# Editing a nanobody against a PilZ domain-containing protein

The target is a PilZ domain-containing protein from Pseudomonadota.

Target sequence: MSHADHPAYCPPSYPSDRRSAVRSRIHLSVSLITPAGDLHAATLTNISSLGFRIRSEYGVTLGRFLSLDIPQLTRYSGWVAWSYSDEFGLDVANPIPQKVIDHILALAAVKA

Starting nanobody binder, numbered sequentially along its chain: QVQLVESGGGLVQAGGSLRLSCTASGYTVSSLMIAWYRQAPGKERELVAAIELDGSTLYADSVKGRFTISRDNTKNTVSLQMDSLKPEDTAVYYCNALLLDSSYGEADRFWGQGTQVTVSS

Predicted starting complex, target first:
Amino acid sequence: MSHADHPAYCPPSYPSDRRSAVRSRIHLSVSLITPAGDLHAATLTNISSLGFRIRSEYGVTLGRFLSLDIPQLTRYSGWVAWSYSDEFGLDVANPIPQKVIDHILALAAVKA
Amino acid sequence: QVQLVESGGGLVQAGGSLRLSCTASGYTVSSLMIAWYRQAPGKERELVAAIELDGSTLYADSVKGRFTISRDNTKNTVSLQMDSLKPEDTAVYYCNALLLDSSYGEADRFWGQGTQVTVSS
């Protein structure tokens, strides 16, 4: 069955956007913030204007609203669009401007 | 395939009210997380309100206390009641659904066509 072979889900874009938004690999320590306000450590492994791929020990629930705190930036929020093993995809509630994506990538490159 | 049809947009004076409706077909609305987004000319699209599977609601700070999202499972419809409208609320409003009922862990987002809301001074 396809579940065991599930690839990373690419969320649908806004009315004039496509799911083919440019994706960039990254490795950046971040914090997850649950609706109850609890903090959990996580690692950002992929970023695009439409979402994040995140690795964490925290067990997410499909469709739940979560926030992601990226150090030295603002908080980003969205919904869990897929989960597999210790990774999940977060569909951001508002698209991320490219210059902000570039800044996040630069932050991760300095820490590498 | 989920299809979403928005209705209820129009022209209204500041301080007035409108009720937007988003009717889903192809799936029951109780299996969908529904959100309303808006996009004003020259601006980025932004989240306005959402209703999760368990009925929990979310609102942008700019609309809290003025807008109310609700779900009617018998009509397969999610509504956005918009009160105390301001000229700043002028935008195309889009319904968005996240389908979470995949037996194999895939979720898809679907968009409606949009409905224009214009708030005059």

Every structure here, and every verdict on whether an edit strengthens, weakens or preserves binding, is computed rather than measured.

## Design 1

Q: What happens when the binder takes three edits: glutamate 52 to aspartate in CDR2, with leucine 98 to valine and leucine 100 to phenylalanine in CDR3?

A: The design ranks better and becomes the incumbent. Asp52 trades glutamate's salt bridge with target Arg64 for packing against target Phe65 and a hydrogen bond to its backbone. Phe100 keeps target Gly63 and exchanges Leu62 for Trp79 and Ala81, while Val98 gives up marginal contacts. The binder also shifts, losing some framework packing, so this comparison credits no single edit.

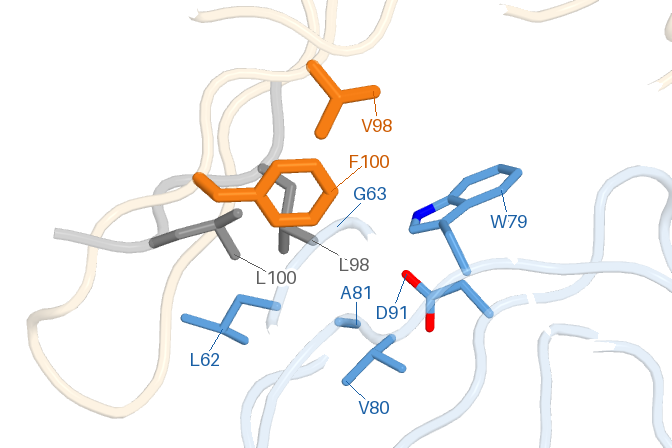
Leucine 100 to phenylalanine and leucine 98 to valine, with old side chains gray, new ones orange, and target residues including Gly63, Trp79 and Ala81 blue. Throughout, dashed lines are the polar contacts of just the one model drawn; the text goes by what most predictions agree on, which may be fewer bonds.

## Design 2

Q: How does glycine 105 to proline in CDR3 fare?

A: It ranks about level, and the incumbent stays. Neither residue holds a steady target contact, which may explain the tolerance, although the binder moves and its Tyr104 leaves target Tyr84.

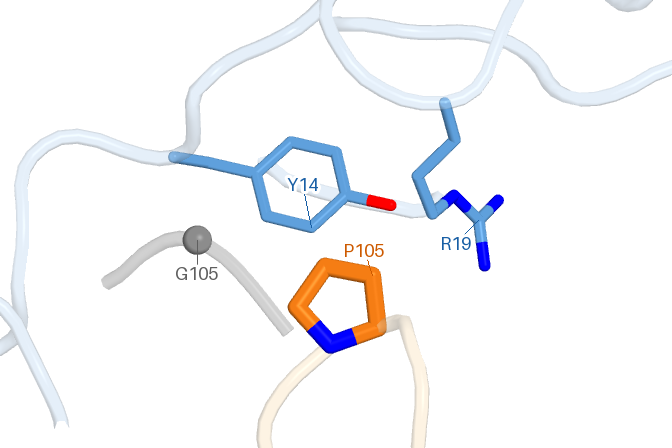
Glycine 105 to proline, with target Tyr14 and Arg19.

## Design 3

Q: What about reversing a CDR3 charge, arginine 109 to aspartate?

A: The calculation strongly disfavors it. Arg109 hydrogen-bonds to target Tyr14 and lies against Tyr14 and Trp79; the variant has no reliable placement. A short, negative side chain probably cannot replace arginine's reach toward these aromatic rings.

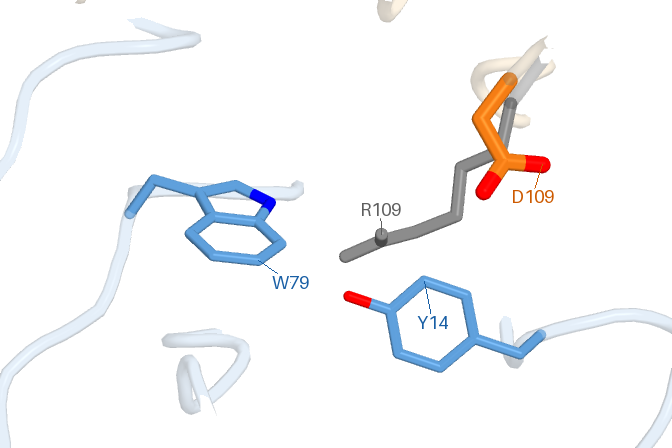
Arginine 109 to aspartate, with target Tyr14 and Trp79.

## Design 4

Q: What follows from changing binder aspartate 52 back to glutamate?

A: The design falls far behind in the prediction. Asp52's hydrogen bond to the target's Phe65 backbone gives way to an uncertain pose. Charge is unchanged, so length is the likely issue. Glutamate does reach target Arg64 in the starting design, suggesting that its fit depends on the surrounding edits.

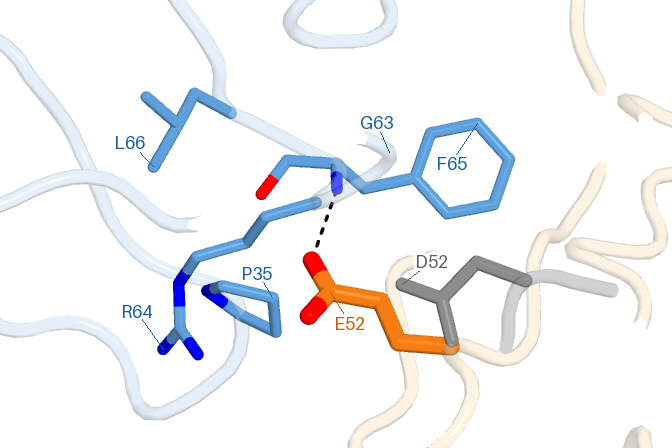
Aspartate 52 to glutamate, with target Gly63, Arg64 and Phe65.

## Design 5

Q: How does CDR2 respond to alanine 50 to methionine plus aspartate 52 to tyrosine?

A: The pair underperforms badly in silico. Both original residues touch target Phe65, and no dependable complex emerges once they grow. Crowding is plausible, but either edit could be responsible.

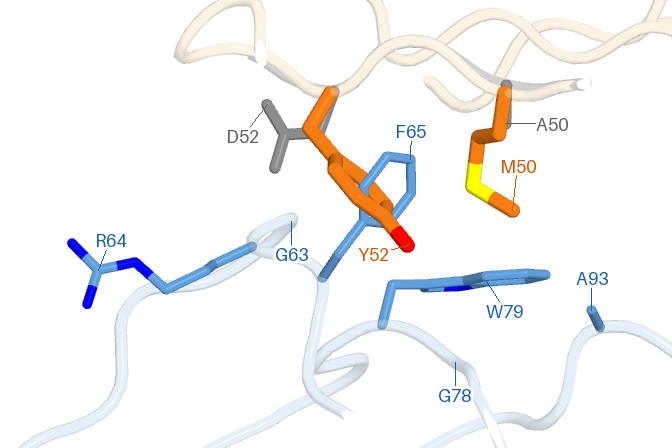
Aspartate 52 to tyrosine and alanine 50 to methionine, with target Arg64, Phe65 and Trp79.

## Design 6

Q: And binder alanine 50 to isoleucine, alone?

A: This is predicted to destabilize the complex severely. Alanine's methyl group rests against target Phe65, whereas the variant cannot be placed with confidence. The space may be too tight for a branched side chain.

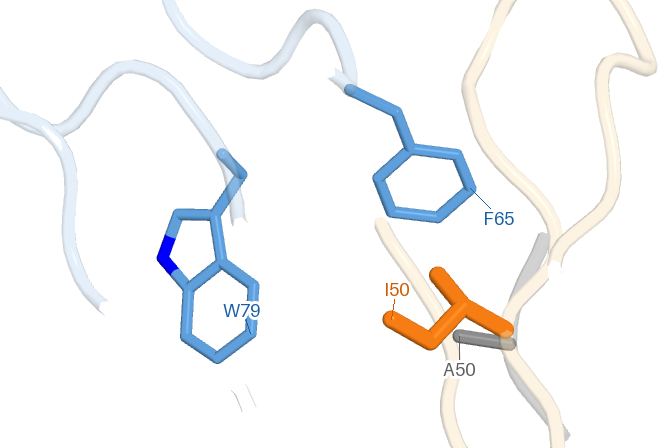
Alanine 50 to isoleucine, with target Phe65 and Trp79.

## Design 7

Q: What does binder aspartate 52 to leucine do?

A: It ranks far worse, with no trustworthy pose. Leucine roughly matches aspartate's shape, but its side chain cannot hydrogen-bond to the backbone of target Phe65. Together with the glutamate result, this suggests that both polarity and length matter.

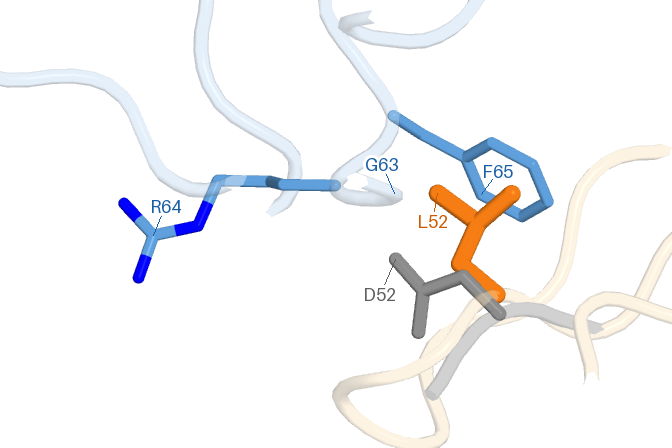
Aspartate 52 to leucine, with target Gly63, Arg64 and Phe65.

## Design 8

Q: Where does tyrosine 104 to leucine in CDR3 land?

A: The prediction is roughly a tie, so the incumbent remains. Leucine loses the ring's contact with target Tyr84, while a shift brings binder Trp111 against target Tyr14. The lost contact may be dispensable, or the new one may offset it.

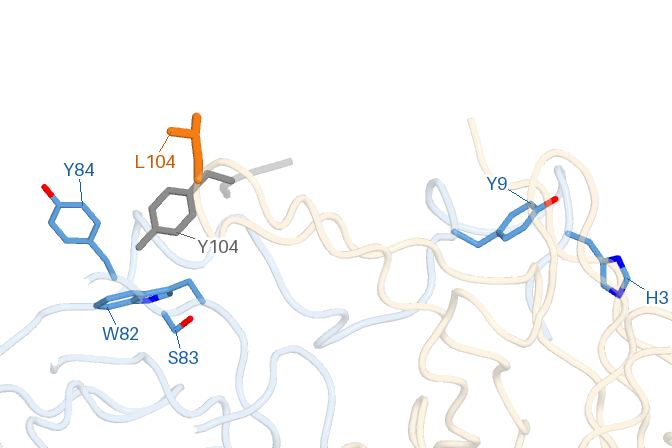
Tyrosine 104 to leucine, with target Tyr9, Trp82 and Tyr84.

## Design 9

Q: What comes of three CDR2 edits: isoleucine 51 to leucine, aspartate 52 to tyrosine and serine 56 to valine?

A: They are heavily disfavored by the calculation. All three original residues meet target Phe65, Ile51 only faintly, and the variant's position is unresolved. Losing Asp52 could be enough, though the effects are not separated.

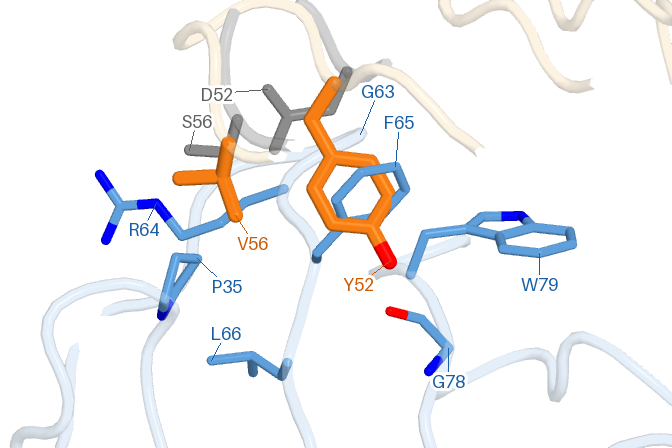
Aspartate 52 to tyrosine and serine 56 to valine, with target Pro35, Arg64 and Phe65.

## Design 10

Q: What happens on returning binder phenylalanine 100 to leucine?

A: The design comes out behind in the prediction. Leucine keeps target Gly63 and regains Leu62, but loses Trp79 and Ala81; as the pose moves, binder Arg109 also leaves target Trp79. This isolates a benefit from Phe100, probably because its broad ring packs better against the tryptophan.

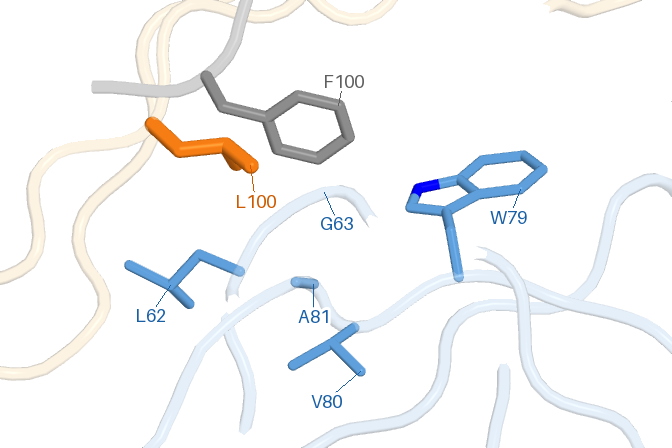
Phenylalanine 100 to leucine, with target Leu62, Gly63, Trp79 and Ala81.

## Design 11

Q: How does binder alanine 50 to methionine fare by itself?

A: It underperforms by a wide margin in silico. Methionine retains target Phe65 and adds Trp79, but the binder shifts and its Tyr104 loses target Tyr84. Those contacts hardly explain so large a drop; as with isoleucine, bulk may disturb how the binder sits.

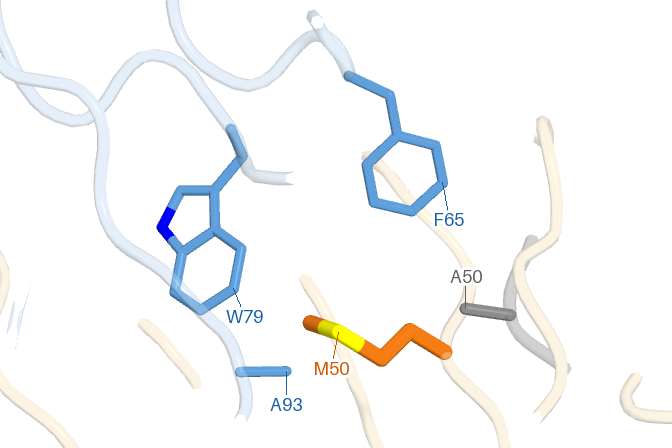
Alanine 50 to methionine, with target Phe65, Trp79 and Ala93.

## Design 12

Q: What about aspartate 52 to phenylalanine in CDR2 with aspartate 101 to tyrosine in CDR3?

A: The combination ranks far below the incumbent and yields no credible pose. Asp101 only grazes target Leu62, whereas Asp52 hydrogen-bonds to target Phe65, making position 52 the likelier cause.

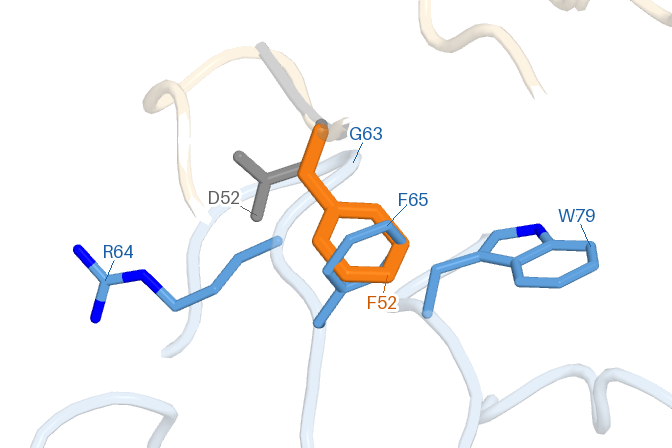
Aspartate 52 to phenylalanine, with target Arg64, Phe65 and Trp79.

## Design 13

Q: And binder aspartate 52 to tyrosine with glutamate 106 to tryptophan?

A: A large destabilization is predicted, and the geometry is uncertain. Glu106 merely brushes target Pro12. Whatever tryptophan does there, the design again lacks Asp52's bond to the target backbone, a plausible source of the loss.

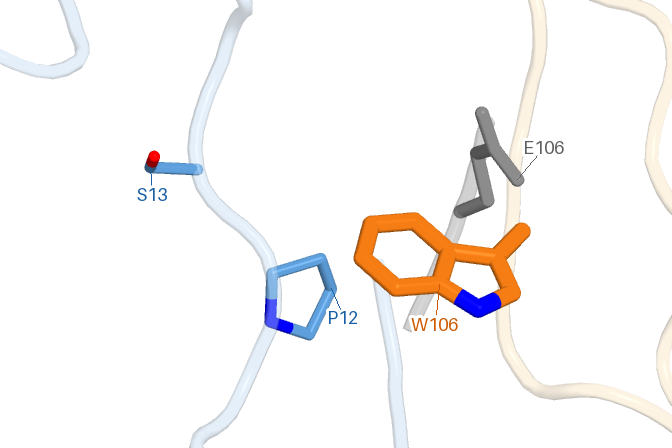
Glutamate 106 to tryptophan, with target Pro12 and Ser13.

## Design 14

Q: What is the effect of leucine 58 to valine in CDR2?

A: The calculation puts it far behind. Leu58 spans target Phe65 and Ser77, and the variant finds no convincing placement. Valine is also hydrophobic but may be too short to cover that surface.

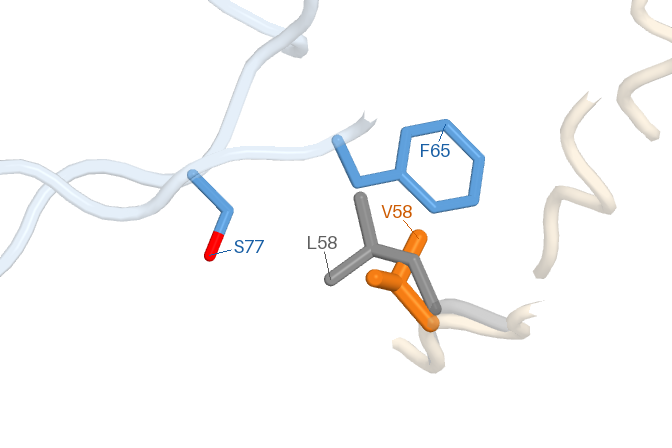
Leucine 58 to valine, with target Phe65 and Ser77.

## Design 15

Q: How about binder leucine 58 to arginine?

A: It too ranks far worse, leaving the pose undetermined. Arginine has the length, but its charged tip probably suits the nonpolar patch at target Phe65 less well than leucine does.

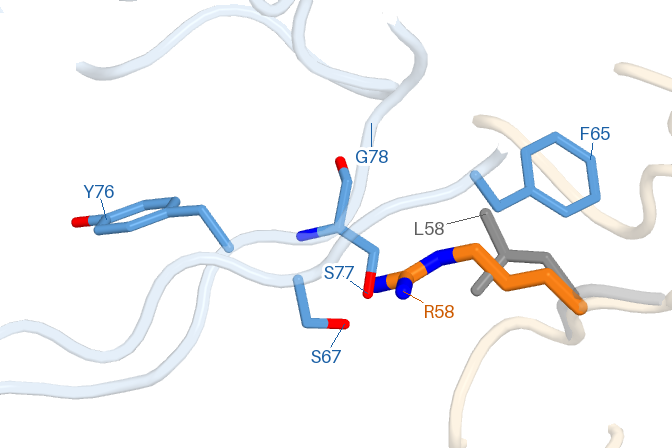
Leucine 58 to arginine, with target Phe65, Ser67 and Ser77.

## Design 16

Q: What happens in CDR1 with methionine 33 to glycine and isoleucine 34 to methionine?

A: The pair outperforms the incumbent in silico and is carried forward. Met33 lies against target Phe65 and Trp79, while Ile34 has no steady contact; their replacements only skim Trp79.

The binder resettles: its Tyr37 meets target Ala93, its Ala50 meets target Trp79, and its Leu53 forms a backbone-to-backbone hydrogen bond with target Gly63. In exchange, binder Leu58, Tyr104 and Arg109 lose target Ser77, Tyr84 and Trp79, respectively. Removing bulk may let CDR2 sit closer, but neither edit is tested alone.

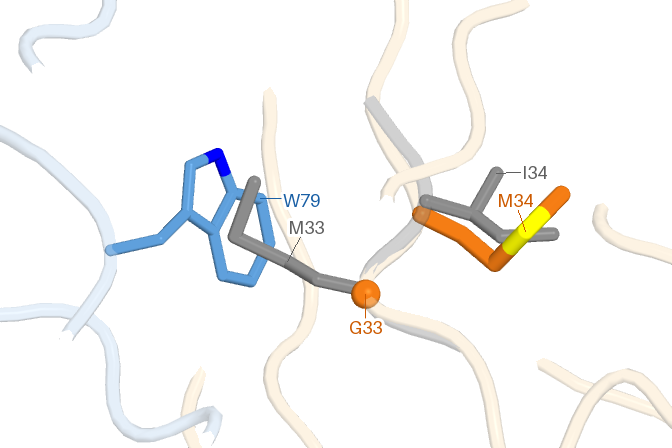
Methionine 33 to glycine and isoleucine 34 to methionine, with target Trp79.

## Design 17

Q: Where does alanine 107 to isoleucine in CDR3 land?

A: It is predicted to stabilize the complex and joins the incumbent. Isoleucine keeps target Ala81 and extends to Asp91, plausibly filling spare room. Salt bridges appear between binder Arg109 and target Asp91 and between binder Asp52 and target Arg64, while binder Arg45 gains a backbone hydrogen bond to target Asn94.

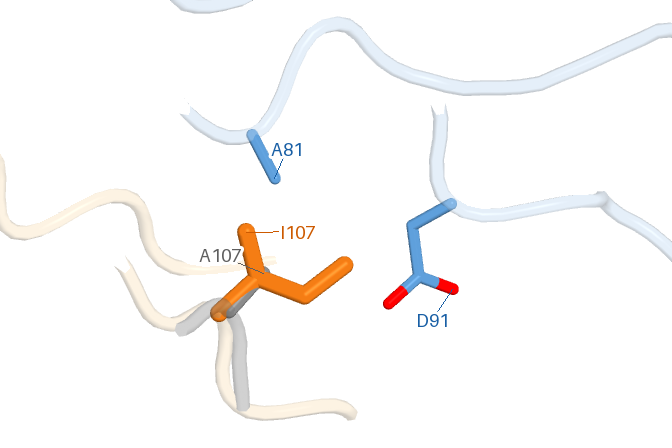
Alanine 107 to isoleucine, with target Ala81 and Asp91.

## Design 18

Q: What does binder leucine 58 to phenylalanine do?

A: The calculation favors it, and the edit is kept. Leucine now packs only against target Phe65; phenylalanine covers Ser77 as well. Binder Leu47 also gains target Ala93, and binder Asp52 gains target Trp79. The ring seems to combine the reach valine lacks with the nonpolar character arginine lacks.

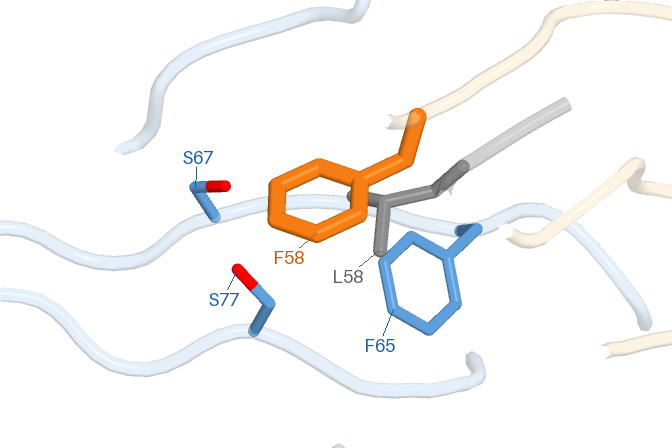
Leucine 58 to phenylalanine, with target Phe65, Ser67 and Ser77.

## Design 19

Q: What comes of binder glycine 33 to phenylalanine, isoleucine 51 to valine and glycine 105 to serine?

A: The design trails far behind in the prediction, so the incumbent stands. Gly33 and Ile51 lightly touch target Trp79, and Gly105 grazes target Pro12, Ala81 and Trp82; the variant has no reliable pose. A ring at 33 might obstruct the closer fit, but the three edits cannot be disentangled.

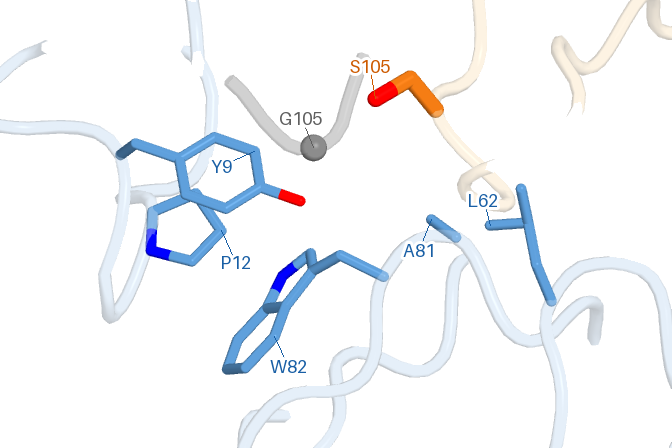
Glycine 105 to serine, with target Pro12, Ala81 and Trp82.

## What this target wants from a binder

Design 18 is the overall best, ranking far above the start with a confidently predicted interface. It carries the new residues Gly33, Met34, Asp52, Phe58, Val98, Phe100 and Ile107.

Final sequence: QVQLVESGGGLVQAGGSLRLSCTASGYTVSSLGMAWYRQAPGKERELVAAIDLDGSTFYADSVKGRFTISRDNTKNTVSLQMDSLKPEDTAVYYCNAVLFDSSYGEIDRFWGQGTQVTVSS

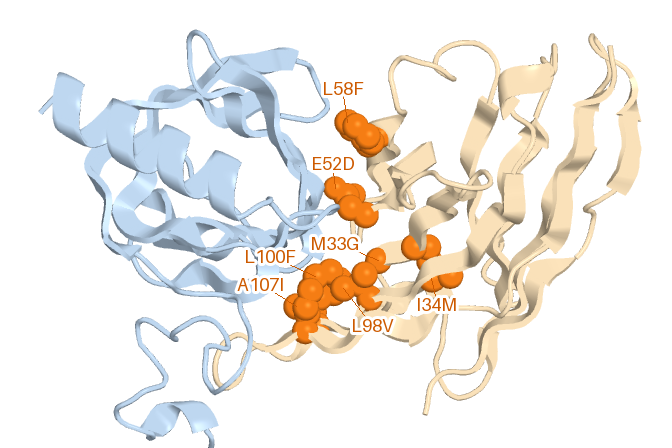
The final complex, with the target pale blue, the binder pale orange and side chains that differ from the start as orange spheres.

The predictions favor nonpolar cover for the target's strand residues Phe65 and Trp79. Binder Phe58 lies against the first, Val98 and Phe100 against the second, and the small Ala50 touches both. A larger hydrophobic side chain is favored at binder position 107, against target Ala81 and Asp91, while framework Tyr37 and Leu47 meet target Ala93.

They also favor precise polar contacts, above all a short acidic residue at binder position 52, which bonds to the target's Phe65 backbone and pairs with its Arg64. In the model, binder Asp54 shares that arginine, binder Leu53 bonds to the backbone of target Gly63, and binder Arg109 pairs with target Asp91. Glycine at binder position 33 is favored together with methionine at 34.

The binder edits to avoid, by these predictions, are replacing Asp52, enlarging Ala50, putting a short or charged residue at 58, returning Phe100 to leucine and reversing the charge at 109. Positions 104 and 105 appear more forgiving, at least for the single edits tried.